On the YchJ family protein from Treponema socranskii, helices and strands meet in an aromatic-lined pocket with charged residues around its rim. The nanobody followed here covers this surface, with CDR3 reaching into the pocket and CDR2 lying along a neighboring strand. All structures are computed, and every ranking comes from a prediction of the interface rather than a measurement.

Target sequence: MTNEKIDMCPCGSGKKYADCCEPVITGKTKAATAEALMRARYTAYVVHEIDFIVNTCKEGEGRGDIDRKATEDWSNQSVWHGLKILRTEKGAAGDTEGIVEFEADYTRHGLRDKHHETAAFEKTDGEWL

Starting nanobody: QVQLVESGGGLVQAGGSLRLSCAASGSTISGYAAGWYRQAPGKERELVAAITASRGSTYYADSVKGRFTISRDNAKNTVYLQMNSLKPEDTAVYYCAAESPFSLKYYWGQGTQVTVSS

Computed backbone of the complex, before any changes:
């Protein structure tokens, strides 16, 4: 899959990919809010940017070769149908903590399911993780 | 933080049945996609069966369709694999996995040996 074929951002923001998640995923800009980071992490699953997904996870436990392999498998084996941001708590540009509750809709192994999660984010040295 | 422990493996004659259990501790895995993998000597680990988190929909590898059934009991924090009509080619170490992709939480059990004699 090439990013050149993606016009609208997969995260569902209504913006073009080049104006929404692509600059964050490629490192051109940093996510301004926790929600922006969550949208970029979802989009990275869609466009198969595994390094971005792994490098923006603040959890260090259990991180190894199998975690990267499993993440790559999830990204590649899934058809991603959309992201829905259900709520946020804090996570604005001036905050240092944020909560984003979301659903990611996908099909994997021919089975459609929704991943629901309430994710915690922290901002350290101006960077959301 | 989650520990998965498989049980129920062993030696069985061809045509027999075994039920594998995968008990999770530490935290609930009810929101996790779960699966059973197997690995025979000299072969790569392969996905045998998977079950989705929200609907309990199931996937099976072609080699086991109609013979194996994956299920989960969220109240017991446990995933099962019912294996019927076992064949010698089912001989492998069977691993349980629980997976949550966005938080990058992927847990594996230690494995349980299944040996099917002819």

Numbering is sequential along each chain and follows no antibody scheme. Each trial modifies the current lead, initially the starting nanobody, and its substitutions carry forward only if it ranks better.

Trial 1 makes Ala33→Tyr in CDR1 and Ser57→Leu in CDR2, and ranks better, becoming the current lead. Alanine touched only the target's Trp74; tyrosine also reaches target Tyr106 and Arg108 and hydrogen-bonds to His109. The leucine rests on target Leu111, as serine did. The ring's longer reach is a plausible explanation, though the substitutions are not tested separately.

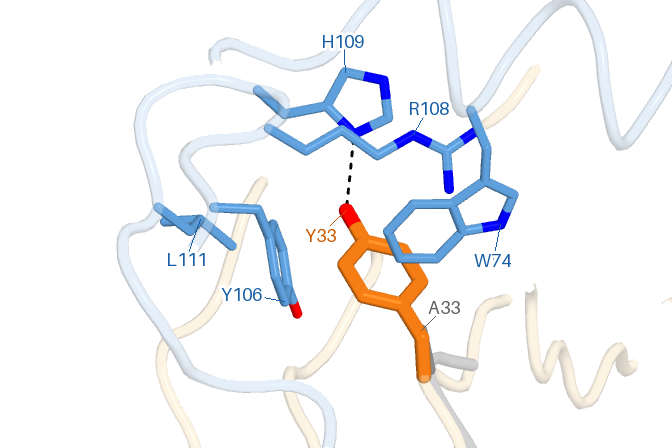
Ala33→Tyr, with the old side chain gray, the new one orange, and target residues including Trp74, Arg108 and His109 blue. In every panel, a dashed line is a polar contact in that particular model; the description keeps to bonds found in a majority of the models.

Trial 2, Tyr33→Lys with Ser54→Thr, ranks far worse. Lysine still touches target Trp74 but brings a positive charge near Arg108, a likely repulsion. In CDR2, threonine only grazes the target, and backbone hydrogen bonds to its Asp113 disappear.

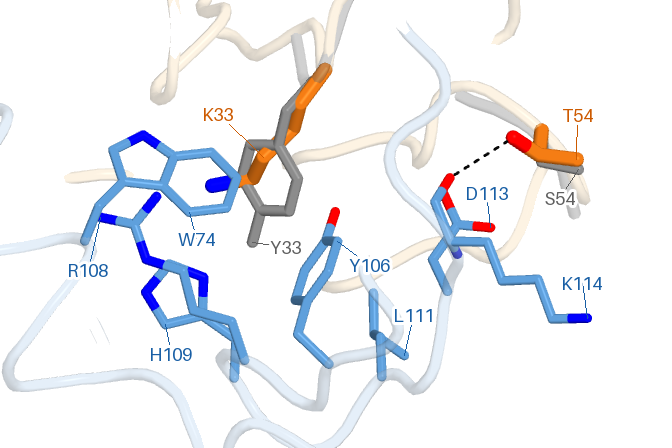
Tyr33→Lys and Ser54→Thr, with target Trp74, Arg108 and Asp113.

Trial 3 combines Tyr59→Arg, Pro101→Arg and Phe102→Leu, and ranks far worse. The CDR2 tyrosine lay against target His109 and Leu111, while the CDR3 proline and phenylalanine occupied the pocket. The variant has no reliably predicted placement, so new contacts cannot explain the result.

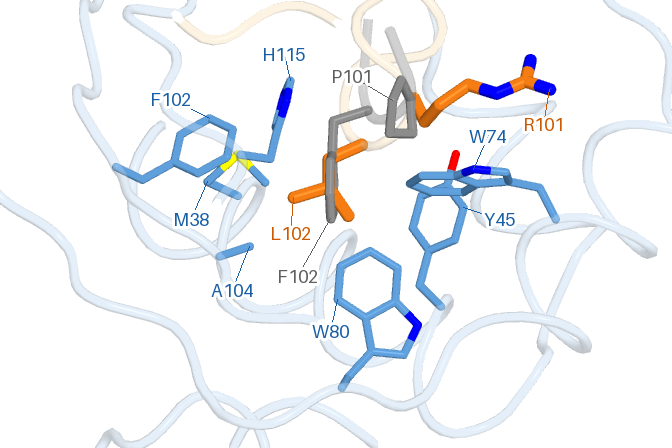
Phe102→Leu and Pro101→Arg, with target Tyr45, Trp74 and Trp80.

Trial 4 brings Ser54→Arg, Arg55→Leu and Phe102→Leu. It ranks better, and all three carry forward. The new arginine forms a salt bridge with target Asp113, while binder Leu55 keeps a backbone bond to that residue. Binder Leu102 touches less of the pocket than phenylalanine did but adds a backbone hydrogen bond to target Tyr45, suggesting that a smaller side chain lets the loop settle differently.

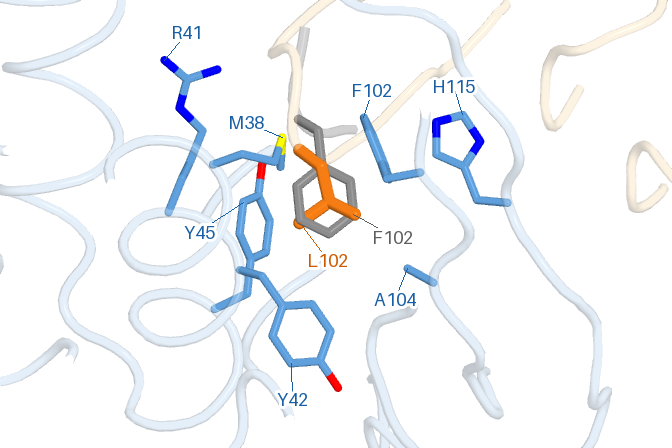
Phe102→Leu, with target Arg41, Tyr42, Tyr45 and Phe102.

With Pro101→Met, Leu104→Ile and Tyr106→Leu, all in CDR3, trial 5 ranks far worse. Methionine spreads through the pocket, and isoleucine keeps its predecessor's contacts and adds target Thr71. However, the tyrosine's hydrogen bonds to target Tyr45 and Thr71 vanish, and its replacement finds no stable partner. That loss may outweigh the added packing.

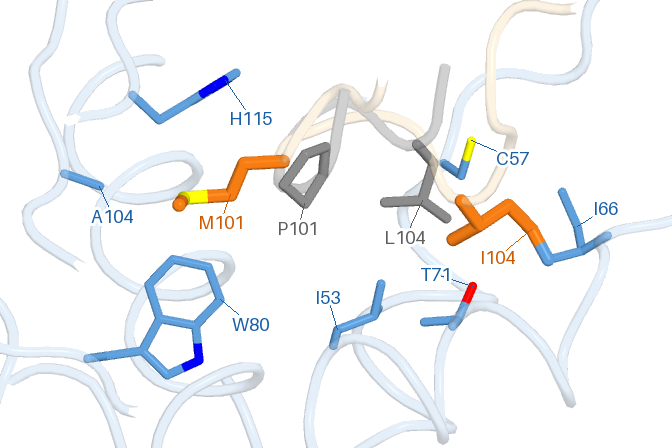
Pro101→Met and Leu104→Ile, with target Ile53, Cys57, Thr71 and Trp80.

Trial 6 pairs Ser100→His with Tyr106→Leu and ranks far worse. Histidine touches target His115 and Glu117 without serine's hydrogen bonds to them. Leucine, lacking tyrosine's ring and hydroxyl, reaches only target Ala70. Both positions give up polar contacts, so either could be responsible.

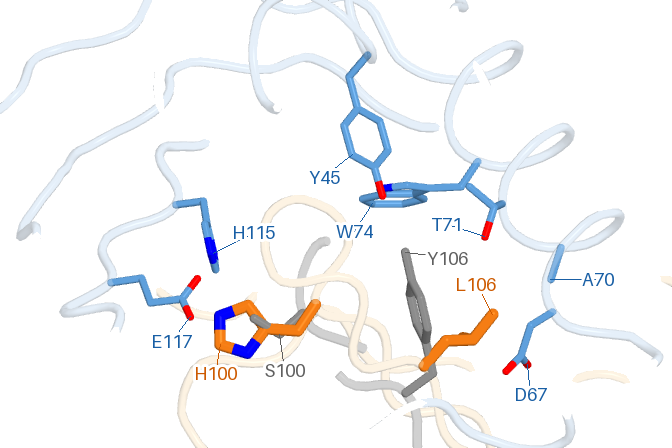
Tyr106→Leu and Ser100→His, with target Ala70, Thr71, His115 and Glu117.

In trial 7, Arg54→Lys, Leu55→Phe and Tyr106→Ile together rank worse. Lysine's salt bridge goes to target Glu103 instead of Asp113, and its charge sits near target Lys114. Phenylalanine makes the same contacts as leucine, while isoleucine retains only target Ala70, with none of tyrosine's hydrogen bonds.

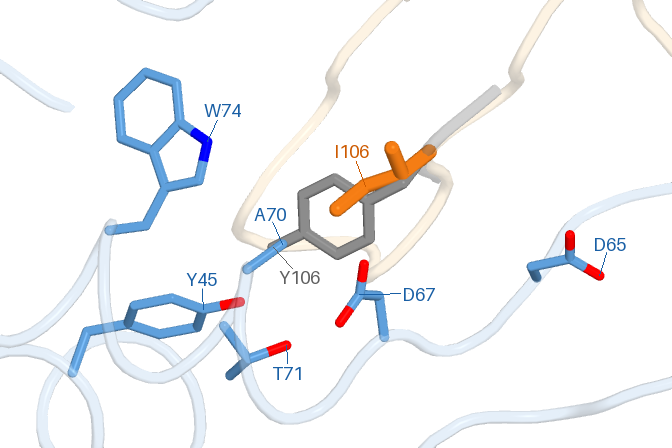
Tyr106→Ile, with target Tyr45, Ala70, Thr71 and Trp74.

Trial 8 introduces Leu102→Asn and Tyr106→Lys, and the design ranks far worse. Asparagine hydrogen-bonds to target Glu117 but loses leucine's hold on Arg41, Tyr42 and Tyr45; a polar amide probably suits this greasy pocket poorly. Lysine forfeits tyrosine's hydrogen bonds and approaches the like-charged target Arg108.

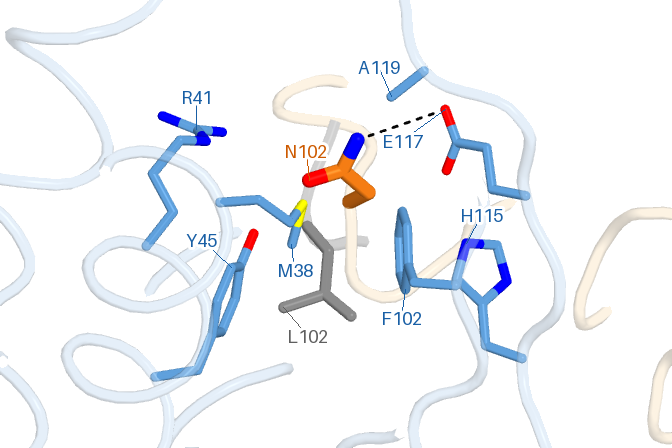
Leu102→Asn, with target Arg41, Tyr45, Phe102 and Glu117.

Trial 9, with Tyr33→Glu, Leu55→Glu and Gly56→Trp, ranks far worse. Binder Glu33 gains a salt bridge to target Arg108, but neither new CDR2 residue makes a lasting contact. Target Asp113 loses its hydrogen bonds to binder positions 52 and 55 and its salt bridge to Arg54, perhaps because it repels the acid at 55.

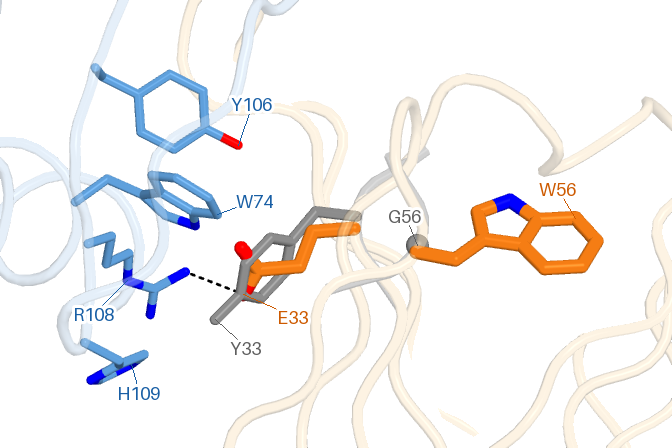
Tyr33→Glu and Gly56→Trp, with target Trp74, Arg108 and His109.

Trial 10 restores two starting residues through Arg54→Ser and Leu102→Phe, and ranks worse. Serine cannot form the salt bridge to target Asp113. Phenylalanine regains its broad pocket contacts but loses the backbone bond to target Tyr45, so wider packing appears insufficient to offset these losses.

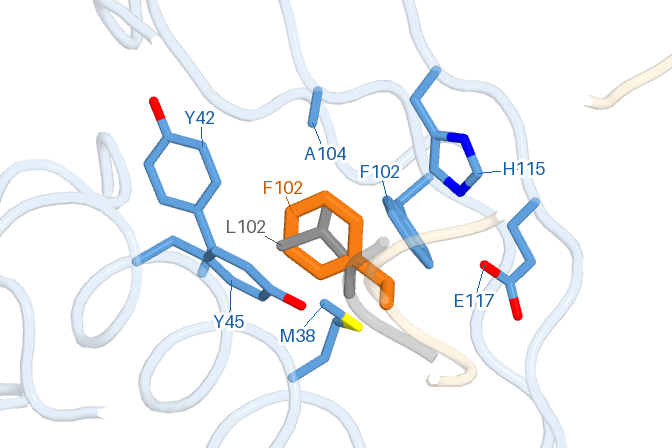
Leu102→Phe, with target Met38, Tyr42, Tyr45 and Phe102.

Trial 11 makes Ala34→Asn, Leu102→Val and Leu104→Val. This ranks better and becomes the current lead. Binder Val102 preserves the backbone bonds to target Arg41 and Tyr45 while nestling against Met38, Tyr42 and Phe102. Binder Val104 stays on target Ile53 and Cys57 and exchanges Val54 for Arg41. Compact side chains may seat the loop more comfortably. Position 34 has no consistent target contact before or after, leaving its role unexplained.

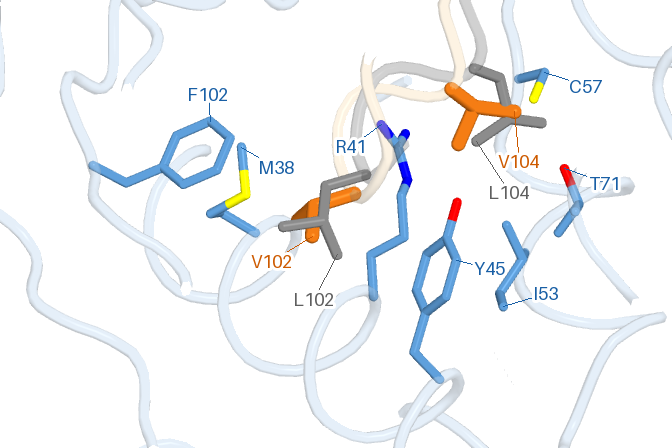
Leu102→Val and Leu104→Val, with target Met38, Arg41, Ile53 and Cys57.

Arg54→Leu, Ser100→Ala and Pro101→Leu make up trial 12, which ranks worse. Leucine at 54 keeps the backbone bond to target Asp113 but removes the salt bridge, a likely cost. Alanine, like serine in the current lead, only brushes the target. Leucine at 101 trades packing against target Tyr45 for backbone bonds to it and His115.

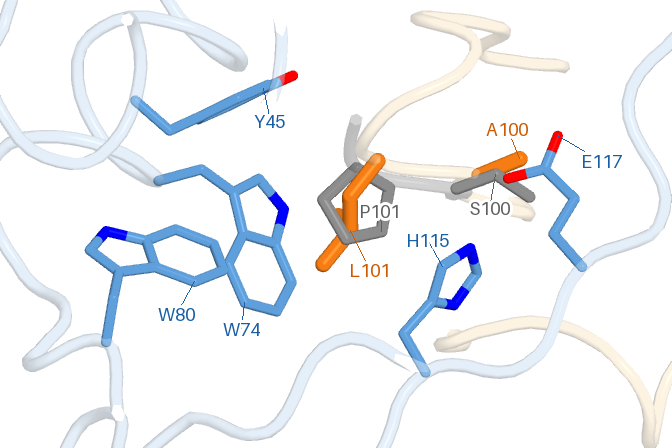
Pro101→Leu and Ser100→Ala, with target Tyr45, His115 and Glu117.

Trial 13 applies Tyr33→Gly, Ser100→Asp and Tyr106→Gly, and ranks far worse. The glycines remove rings that lay on the target's Trp74 and on its Asp67, Ala70 and Thr71, and aspartate might repel target Glu117. These are inferences from the old contacts, since the prediction yields no dependable arrangement.

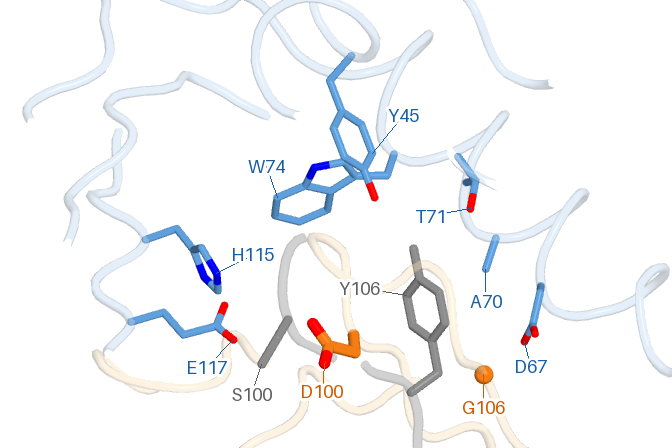
Tyr106→Gly and Ser100→Asp, with target Asp67, Ala70, Thr71 and Glu117.

In trial 14, Leu55→Asp and Pro101→Phe rank far worse. Aspartate puts a negative charge beside target Asp113 and loses the backbone bond there. Phenylalanine keeps proline's partners and adds target Tyr106, but neighboring binder Val102 loses its grip on target Tyr42 and Tyr45, as though the larger ring displaces it.

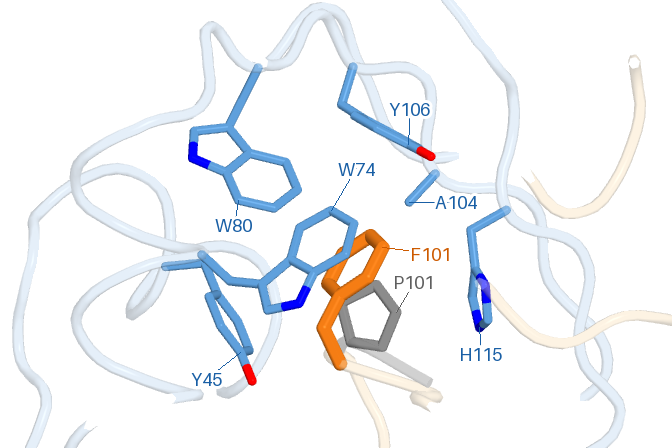
Pro101→Phe, with target Tyr45, Trp74, Trp80 and Tyr106.

Trial 15 couples Ser103→Tyr with Val104→Leu and ranks worse. Tyrosine replaces serine's hydrogen bond to target Glu117 with broad contact extending to Ala120 and Phe121, and leucine leaves target Arg41 while reaching Gly62 and Thr71. Meanwhile, binder Pro101 loses target Trp80, and binder Lys105 loses its salt bridge to target Glu61. The extra bulk may shift the whole loop.

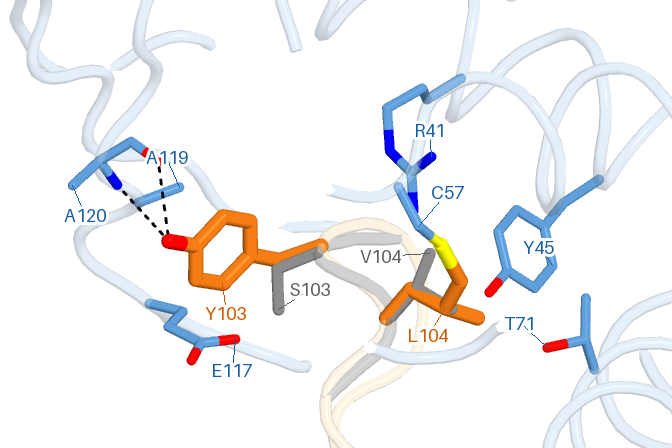
Ser103→Tyr and Val104→Leu, with target Arg41, Cys57, Glu117 and Ala120.

With Thr52→Val, Pro101→Gly and Val104→Ile, trial 16 ranks far worse. Valine lacks threonine's hydroxyl and loses the hydrogen bond to target Asp113. Glycine bonds to target Tyr45 through its backbone but gives up proline's packing among the aromatic rings, and probably loosens the loop. Isoleucine swaps target Arg41 for Ile66.

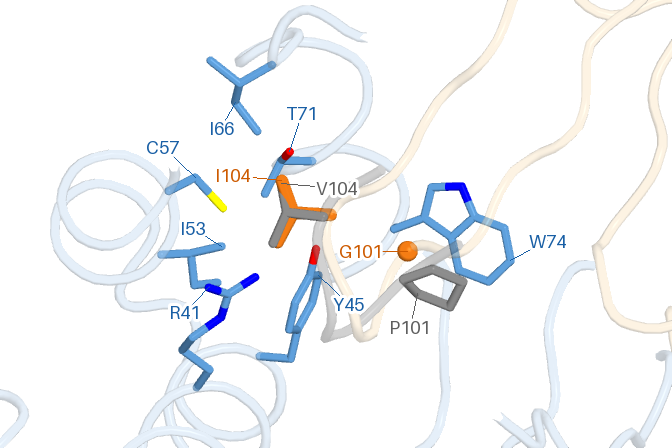
Val104→Ile and Pro101→Gly, with target Arg41, Tyr45, Ile66 and Trp74.

Trial 17 makes Leu57→Val, Tyr59→Val and Ser100→Met, and the result ranks far worse. The valines still cover target Leu111 and His109, and methionine presses on target His115 and Glu117, which serine only skimmed. Binder Pro101 and Val102 both lose pocket contacts, possibly through crowding by methionine, although the CDR2 substitutions may also matter.

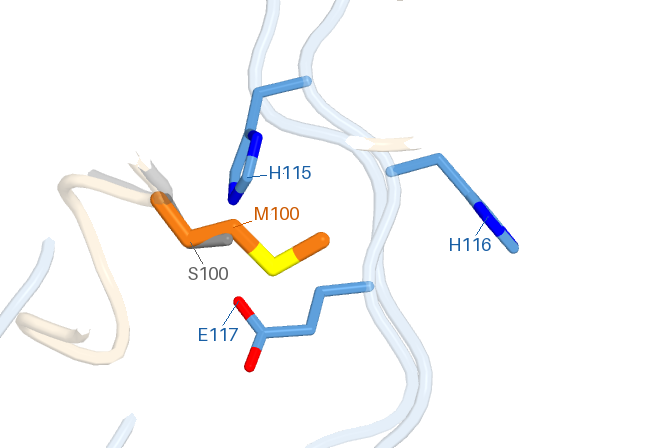
Ser100→Met, with target His115, His116 and Glu117.

The best design overall comes from trial 11 and ranks far better than the start, with a confidently predicted interface. It carries Ala33→Tyr, Ala34→Asn, Ser54→Arg, Arg55→Leu, Ser57→Leu, Phe102→Val and Leu104→Val.

Final nanobody: QVQLVESGGGLVQAGGSLRLSCAASGSTISGYYNGWYRQAPGKERELVAAITARLGLTYYADSVKGRFTISRDNAKNTVYLQMNSLKPEDTAVYYCAAESPVSVKYYWGQGTQVTVSS

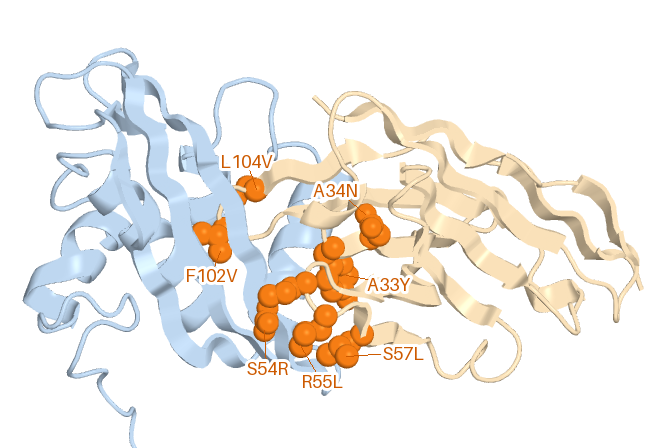
The final complex, with the target pale blue, the binder pale orange, and side chains that differ from the start as orange spheres.

Because the substitutions always come in groups, the preferences at individual positions are inferences. In the pocket, the predictions favor a compact CDR3: proline at binder position 101 against the aromatic rings, valines at 102 and 104, and small serines at 100 and 103, with the backbone at 102 bonded to target Arg41 and Tyr45. They also favor tyrosine at binder 106, hydrogen-bonded to target Thr71, and at binder 33, against target Trp74.

Along the strand, they favor a CDR2 organized around target Asp113, with a hydroxyl at binder 52, arginine at 54 and an uncharged residue such as leucine at 55, while leucine at 57 covers target Leu111. They disfavor acids at binder 55, lysines near target Arg108, a polar side chain at binder 102, replacement of binder Pro101 or Tyr106, and extra CDR3 bulk that gains contacts at its neighbors' expense.